Mutating a nanobody against a Bacillaceae 2OG-Fe(II) oxygenase

The surface that this nanobody covered on its target, a 2OG-Fe(II) oxygenase from Bacillaceae, consisted of several strands and a long neighboring loop rich in aromatic residues. All structures and binding effects described here came from computation, not measurement.

Target sequence: MNGQVPAENGECLQILNYGLGEEYKPHFDFFPPHMVDAGKGGQRVGTFLIYLNEVGEGGETVFSKAGLSIVPNKGSAIYFHYANEQGQLDRLSVHSSLPVKKGEKWAATKWIRERNIFQSY

Starting binder: QVQLVESGGGLVQAGGSLRLACIASGRTLNLQLMAWFRQAPGKEREFVAAIAWFDGSTYYGESVKGRFTISRDNAKNTVYLQMNRLKPEDTAVYFCAALKAYSGYFDRPENANFWGQGTQVTVSS

Predicted structure:
């Protein structure tokens, strides 16, 4: 895969904040089939996650099935892609944000759809 | 911390309508999605509807599609659920929920970050 991600397939950048003790339990970023809106760019295929601050303690992004734990370092980013060319979704992409133990966590996400999200009708 | 307060529940005859409201207060700026769930006696909590904060996209459970409409008033931090053509099967406690992240499986109760206390809706036959 050549990794191209057209800008028009990206949802608006979203800011996430996790205060002390807050977490995000294991989840997928892609939609279940009955929630996919073809008129809004279809299914999600990938996620850019950008860490905006240094978290004092906790707040790791954990991909439990893939065996990865990522410490949020200010200015670092990850991309994970969870759809293949046939539209099959990768369940290894299940992930969580562990409880923040000290400080707070700020992150930005940009979810990428399979088609242009700003289609005209 | 976010507080959610539901209102508008009550007793209504089958075929009637009700409008629920959910007012969000506290640190609401980073909420990405608001949702309604319901729980009938002896049943699992069921997704009803959701609205995305930024783009206004709406999503509905299959059992309410075409009868219920979710909407928002951002100036009041309020989400509404207009329930039309109510059936006895719609009888349940209706809960407002808020999500800090617009993950794909927002129709699962375990993915909600904040919950209201619930408001009873009873539809008589």
């Amino acid at each position: 895969m050549n990794g191209q991600v057209p800008a028009e397939n990206g949802e608006c950048l979203q800011i996430l904040n996790y205060g002390l003790g807050e977490e995000y339990k294991p989840h997928f970023d892609f939609f279940p089939p009955h929630m996919v809106d073809a008129g809004k760019g279809g299914q999600r295929v990938g996620t850019f996650l950008i860490y905006l601050n240094e978290v004092g303690e906790g707040g790791e992004t954990v991909f439990s099935k893939a065996g990865l734990s990522i410490v949020p370092n200010k200015g670092s980013a990850i991309y994970f892609h969870y759809a293949n060319e046939q539209g099959q979704l990768d369940r290894l992409s299940v992930h969580s944000s562990l409880p923040v133990k000290k400080g707070e966590k700020w992150a930005a996400t940009k979810w990428i759809r399979e088609r242009n999200i700003f289609q005209s009708y | 911390q976010v507080q959610l307060v539901e209102s508008g529940g009550g007793l209504v005859q089958a075929g009637g309508s009700l409008r629920l409201a959910c007012i969000a207060s506290g640190r609401t700026l980073n909420l990405q999605l608001m949702a309604w769930f319901r729980q009938a006696p002896g049943k699992e909590r069921e997704f009803v509807a959701a609205i995305a904060w930024f783009d206004g996209s709406t999503y509905y459970g299959e059992s309410v599609k075409g009868r219920f409409t979710i909407s928002r008033d951002n100036a009041k931090n309020t989400v509404y659920l207009q329930m039309n053509r109510l059936k006895p099967e719609d009888t349940a406690v209706y809960f407002c929920a808020a999500l800090k992240a617009y993950s794909g499986y927002f129709d699962r109760p375990e993915n909600a970050n904040f919950w209201g206390q619930g408001t009873q809706v009873t539809v008589s036959s």

Residues are numbered sequentially along each chain, not by an antibody scheme. Each step was compared with the parent sequence, meaning the best design up to that point.

The first step was Leu99Arg in the binder's CDR3, where the leucine had no stable contact with the target. Relative to the parent sequence, predicted affinity was lowered. The variant could not be placed reliably on the target, so no contacts explained the loss.

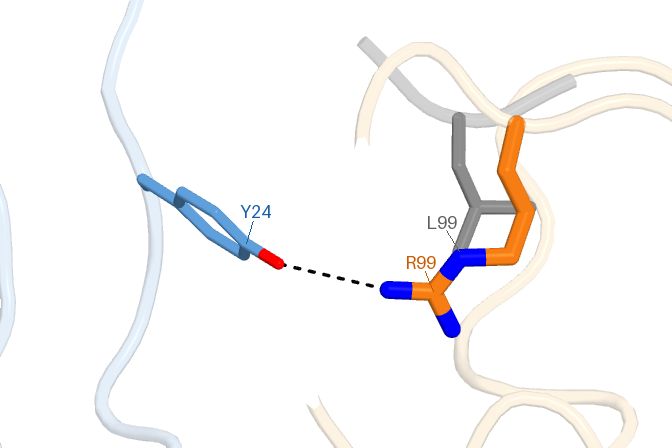
Leu99Arg near target Tyr24, with the old side chain gray, the new one orange and the target blue. These views use one predicted model apiece and draw its polar contacts as dashes; only those that persist from model to model count as bonds in the text.

Binder Tyr102, changed next by Tyr102Leu, lay against target Phe31 and Trp111 and hydrogen-bonded to Arg44 through its backbone. The modeled complex suggested that the mutation loosened binding. Leucine kept that bond and touched Arg44 and Trp111 but not Phe31, so a ring may have filled this aromatic site better.

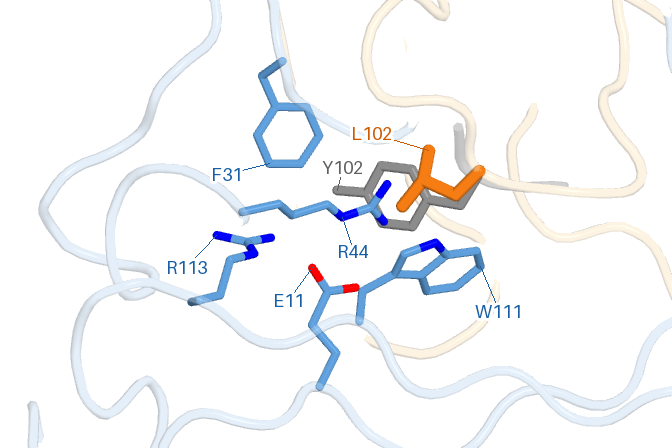
Tyr102Leu among target Phe31, Arg44 and Trp111.

Ala101Ile was tried at a CDR3 alanine that rested on target Tyr24; binding held steady, per the model. Isoleucine also reached target Leu16 and Trp111 and made a backbone hydrogen bond to Tyr24. The extra bulk apparently fitted without adding much, and the mutation was not kept.

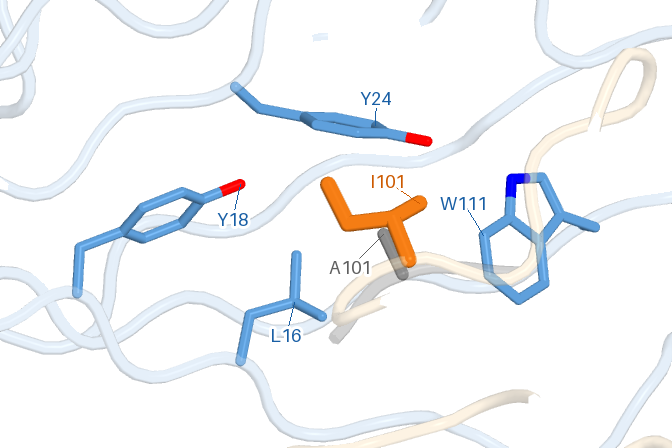
Ala101Ile with target Leu16, Tyr18, Tyr24 and Trp111.

Phe106Trp enlarged a binder ring that sat against target Phe31 and Met35. With it included, the binder was expected to underperform the parent sequence. No dependable complex emerged, though the indole may have been too large for this hydrophobic patch.

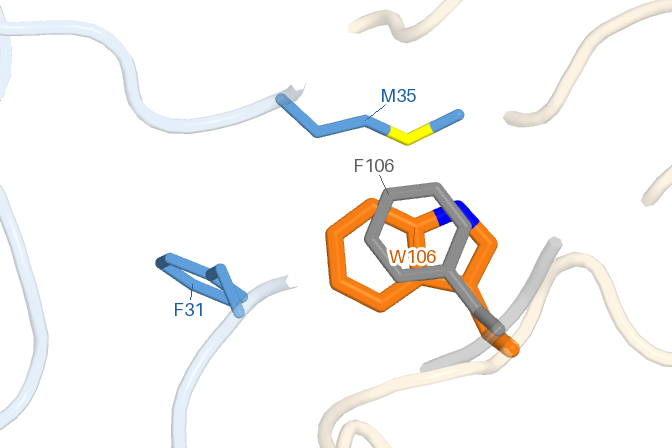
Phe106Trp beside target Phe31 and Met35.

Phe114Leu, at the end of CDR3, replaced a ring that only grazed target Glu22. The prediction: likely a poorer binder than the parent sequence, which remained the starting design. Leucine made no lasting contact, and binder Lys100 lost its hydrogen bond to the backbone of target Asn17, suggesting that the ring helped support CDR3.

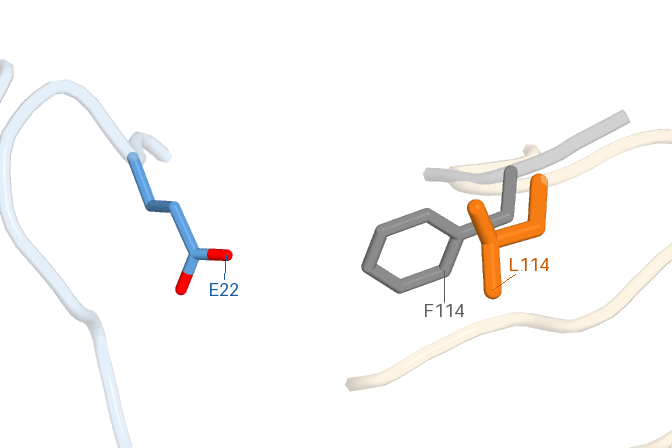
Phe114Leu near target Glu22.

The next step combined Asn30Thr+Ser103Gly. In CDR1, Asn30 brushed target Ile15, Asn17 and Trp106, while in CDR3, Ser103 hydrogen-bonded to target Tyr24 and leaned on it and His27. Predicted affinity was raised, and the pair entered the parent sequence. Thr30 rested on Asn17 and Gly103 bonded to Tyr24 through its backbone, although binder Tyr102 lost touch with target Phe31. Glycine may have let the loop settle more comfortably, but neither mutation was tested alone.

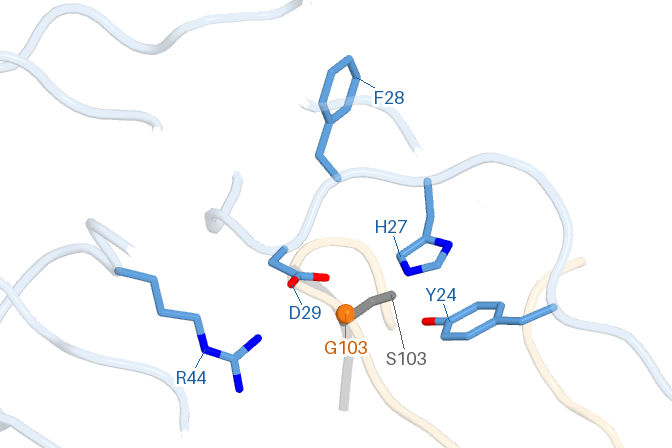
Ser103Gly with target Tyr24, His27, Phe28, Asp29 and Arg44.

Lys100Tyr removed a binder lysine that formed a salt bridge with target Glu22 and a hydrogen bond to the Asn17 backbone. The modeled complex pointed to looser binding. Tyrosine lay against target Tyr18 and Glu22 and bonded to the Glu23 backbone, while binder Arg27 paired with Glu22. These contacts apparently did not make up for the lysine's well-placed charge.

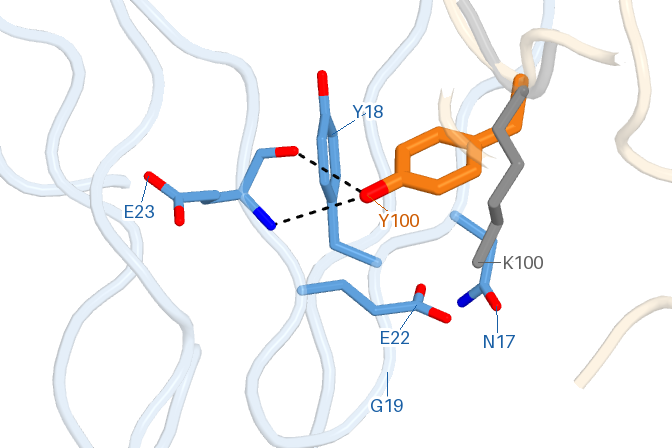
Lys100Tyr among target Asn17, Tyr18, Glu22 and Glu23.

Gly103Pro+Gly104Pro was tried where the binder's main chain hydrogen-bonded to the target, Gly103 to Tyr24 and Gly104 to the backbone of Phe28 and Asp29. Binding dropped sharply, per the model, and the binder's placement became uncertain. Proline lacks an amide hydrogen and restricts the backbone, which probably disrupted this pairing, though the two effects could not be separated.

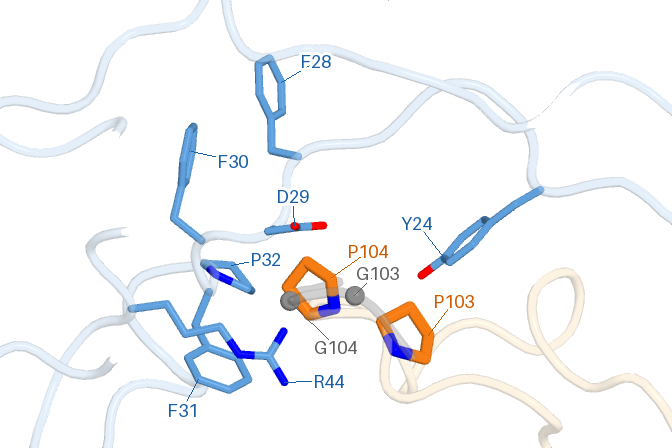
Gly103Pro+Gly104Pro near target Tyr24, Phe28, Asp29 and Arg44.

Tyr105Asp exchanged a CDR3 ring spread across target Phe28, Phe30, Phe31 and Pro32 for a short acidic group. With this mutation, the binder was predicted to outbind the parent sequence, and it was carried forward. Aspartate instead touched and hydrogen-bonded to target Tyr24. Elsewhere, binder Gln32 reached target Leu16, framework Glu62 met target His34, and the Gly103 backbone bonded to target Arg44. A directed polar bond and a reseated binder seemingly outweighed the lost aromatic packing.

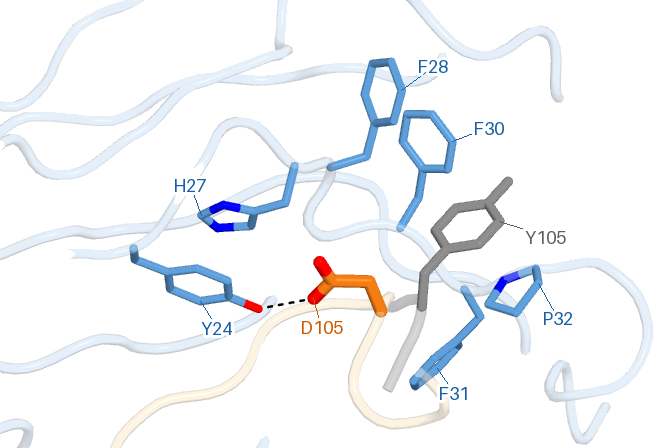
Tyr105Asp with target Tyr24, His27, Phe28, Phe30, Phe31 and Pro32.

Leu99Arg then came up again, with the binder's leucine still making no consistent target contact. The prediction: likely a better binder than the parent sequence, which it replaced. Arginine hydrogen-bonded to target Tyr24, and binder Asn111 settled against that ring and bonded to the backbone of target Lys25, while binder Thr30, Gln32 and Tyr59 each gave up some packing. Since the same mutation had fared poorly in the starting design, its benefit probably depended on room or loop geometry provided by the intervening mutations.

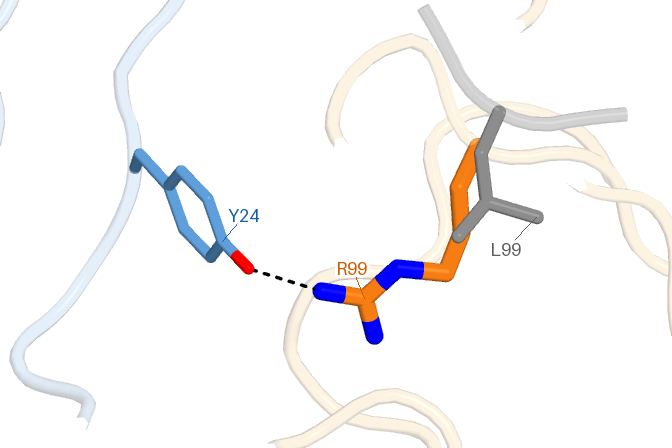
Leu99Arg beside target Tyr24.

Tyr102Gly+Asn111Arg altered two CDR3 residues: the tyrosine lay on target Trp111 and bonded to Arg44, and the asparagine held target Tyr24 and Lys25. Computed affinity was greatly lowered. Gly102 retained the backbone bond to Arg44 but left Trp111, while Arg111 touched Tyr24 and bonded to the backbone of target Lys25 and Pro26. Binder Asp105 also lost its packing against target Tyr24 and His27. The missing ring, the longer arginine or both could have been responsible.

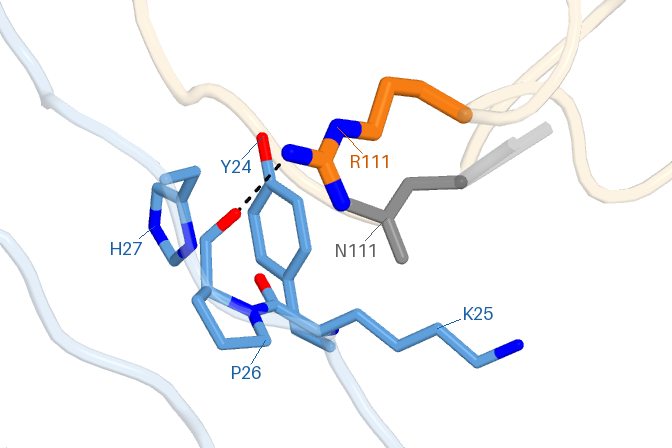
Asn111Arg with target Tyr24, Lys25, Pro26 and His27.

Gly104Phe added a large side chain where the binder's backbone paired with that of target Phe28 and Asp29. Modeling suggested much looser binding and gave no trustworthy arrangement of the complex. So close an approach probably required glycine's small size or its unusual backbone angles.

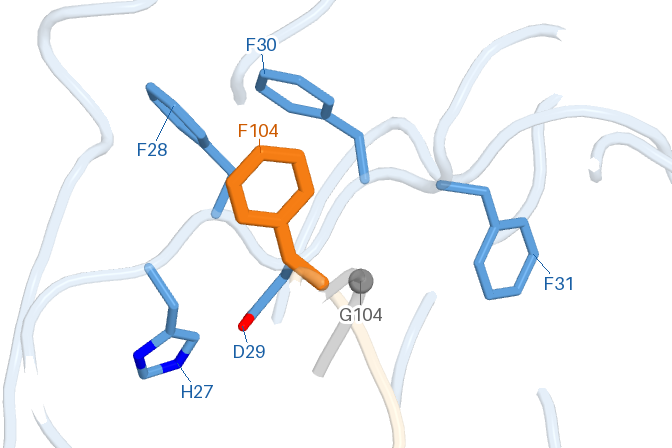
Gly104Phe overlaid on the parent's pose, with target His27 through Phe31.

Asp55Ile was tried in CDR2, where the aspartate sat close to the like charge of target Glu11; predicted binding dropped. Isoleucine touched target Cys12, and binder Ala101 reached target Leu16. Removing a repulsion and adding packing would ordinarily help, so the contacts did not explain this result.

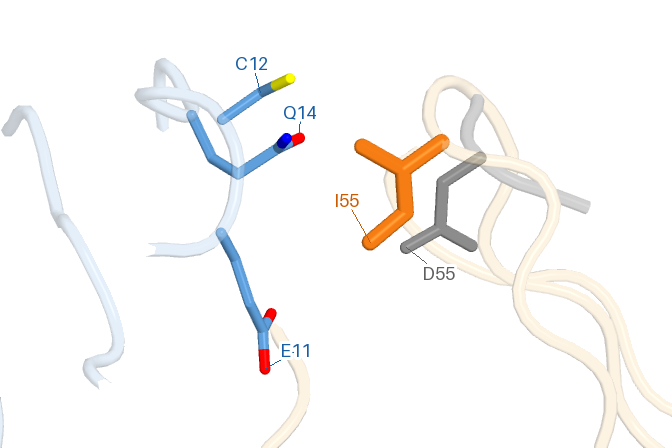
Asp55Ile near target Glu11, Cys12 and Gln14.

Tyr102Thr+Gly104Phe changed both the binder tyrosine that met target Trp111 and Arg44 and the glycine paired with target Phe28 and Asp29. Carrying both, the binder was expected to fall far short of the parent sequence. Its position on the target was unresolved. Gly104Phe alone had been very damaging, so the threonine's share remained unknown.

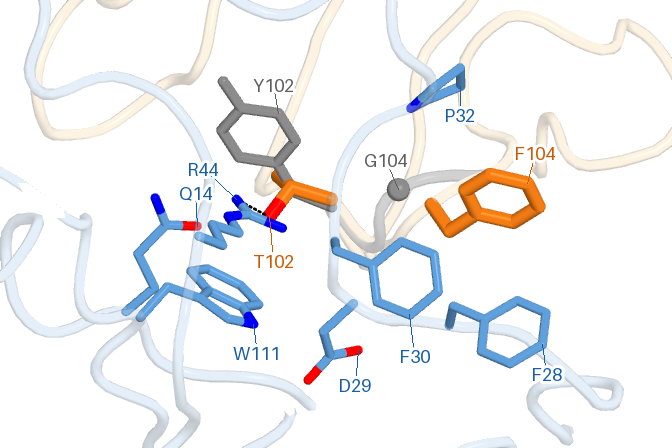
Tyr102Thr+Gly104Phe among target Phe28, Asp29, Arg44 and Trp111.

Asp105Tyr restored the binder's original tyrosine in place of the aspartate that bonded to target Tyr24 and rested on it and His27. The prediction: likely a far poorer binder than the parent sequence. Tyrosine touched target His27 and Phe28 but made no bond to Tyr24, and binder Lys100 lost its packing against target Asn17. This supported the inference that a short hydrogen-bond acceptor suited the position.

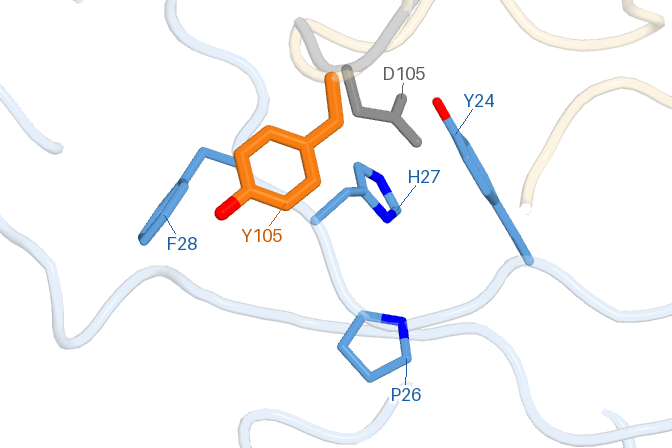
Asp105Tyr with target Tyr24, Pro26, His27 and Phe28.

The best design overall carried Asn30Thr+Leu99Arg+Ser103Gly+Tyr105Asp. It was predicted to bind far better than the starting nanobody, with a confidently modeled interface.

Final binder: QVQLVESGGGLVQAGGSLRLACIASGRTLTLQLMAWFRQAPGKEREFVAAIAWFDGSTYYGESVKGRFTISRDNAKNTVYLQMNRLKPEDTAVYFCAARKAYGGDFDRPENANFWGQGTQVTVSS

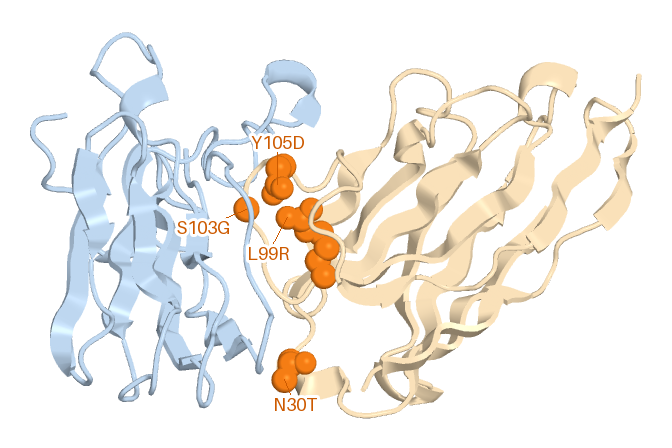
The final complex, with the target pale blue, the binder pale orange and side chains that differ from the start as orange spheres.

Against this target, the predictions favored an interface carried by CDR3 and centered on target Tyr24. That residue took hydrogen bonds from binder Arg99, Asp105 and the Gly103 backbone, with Ala101 and Asn111 alongside, although arginine helped only after the other retained mutations were in place. The models also preferred a positive side chain at binder position 100 for target Glu22, an aromatic ring at 102 for target Trp111, glycine at 104 for backbone pairing with target Phe28 and Asp29, and phenylalanine at 106 for target Phe31 and Met35. Position 101 accepted either alanine or isoleucine. The predictions disfavored bulk at 104, paired prolines at 103 and 104, tyrosine at 100 or 105 and tryptophan at 106, along with Asp55Ile and Phe114Leu at positions that had looked dispensable from their contacts alone.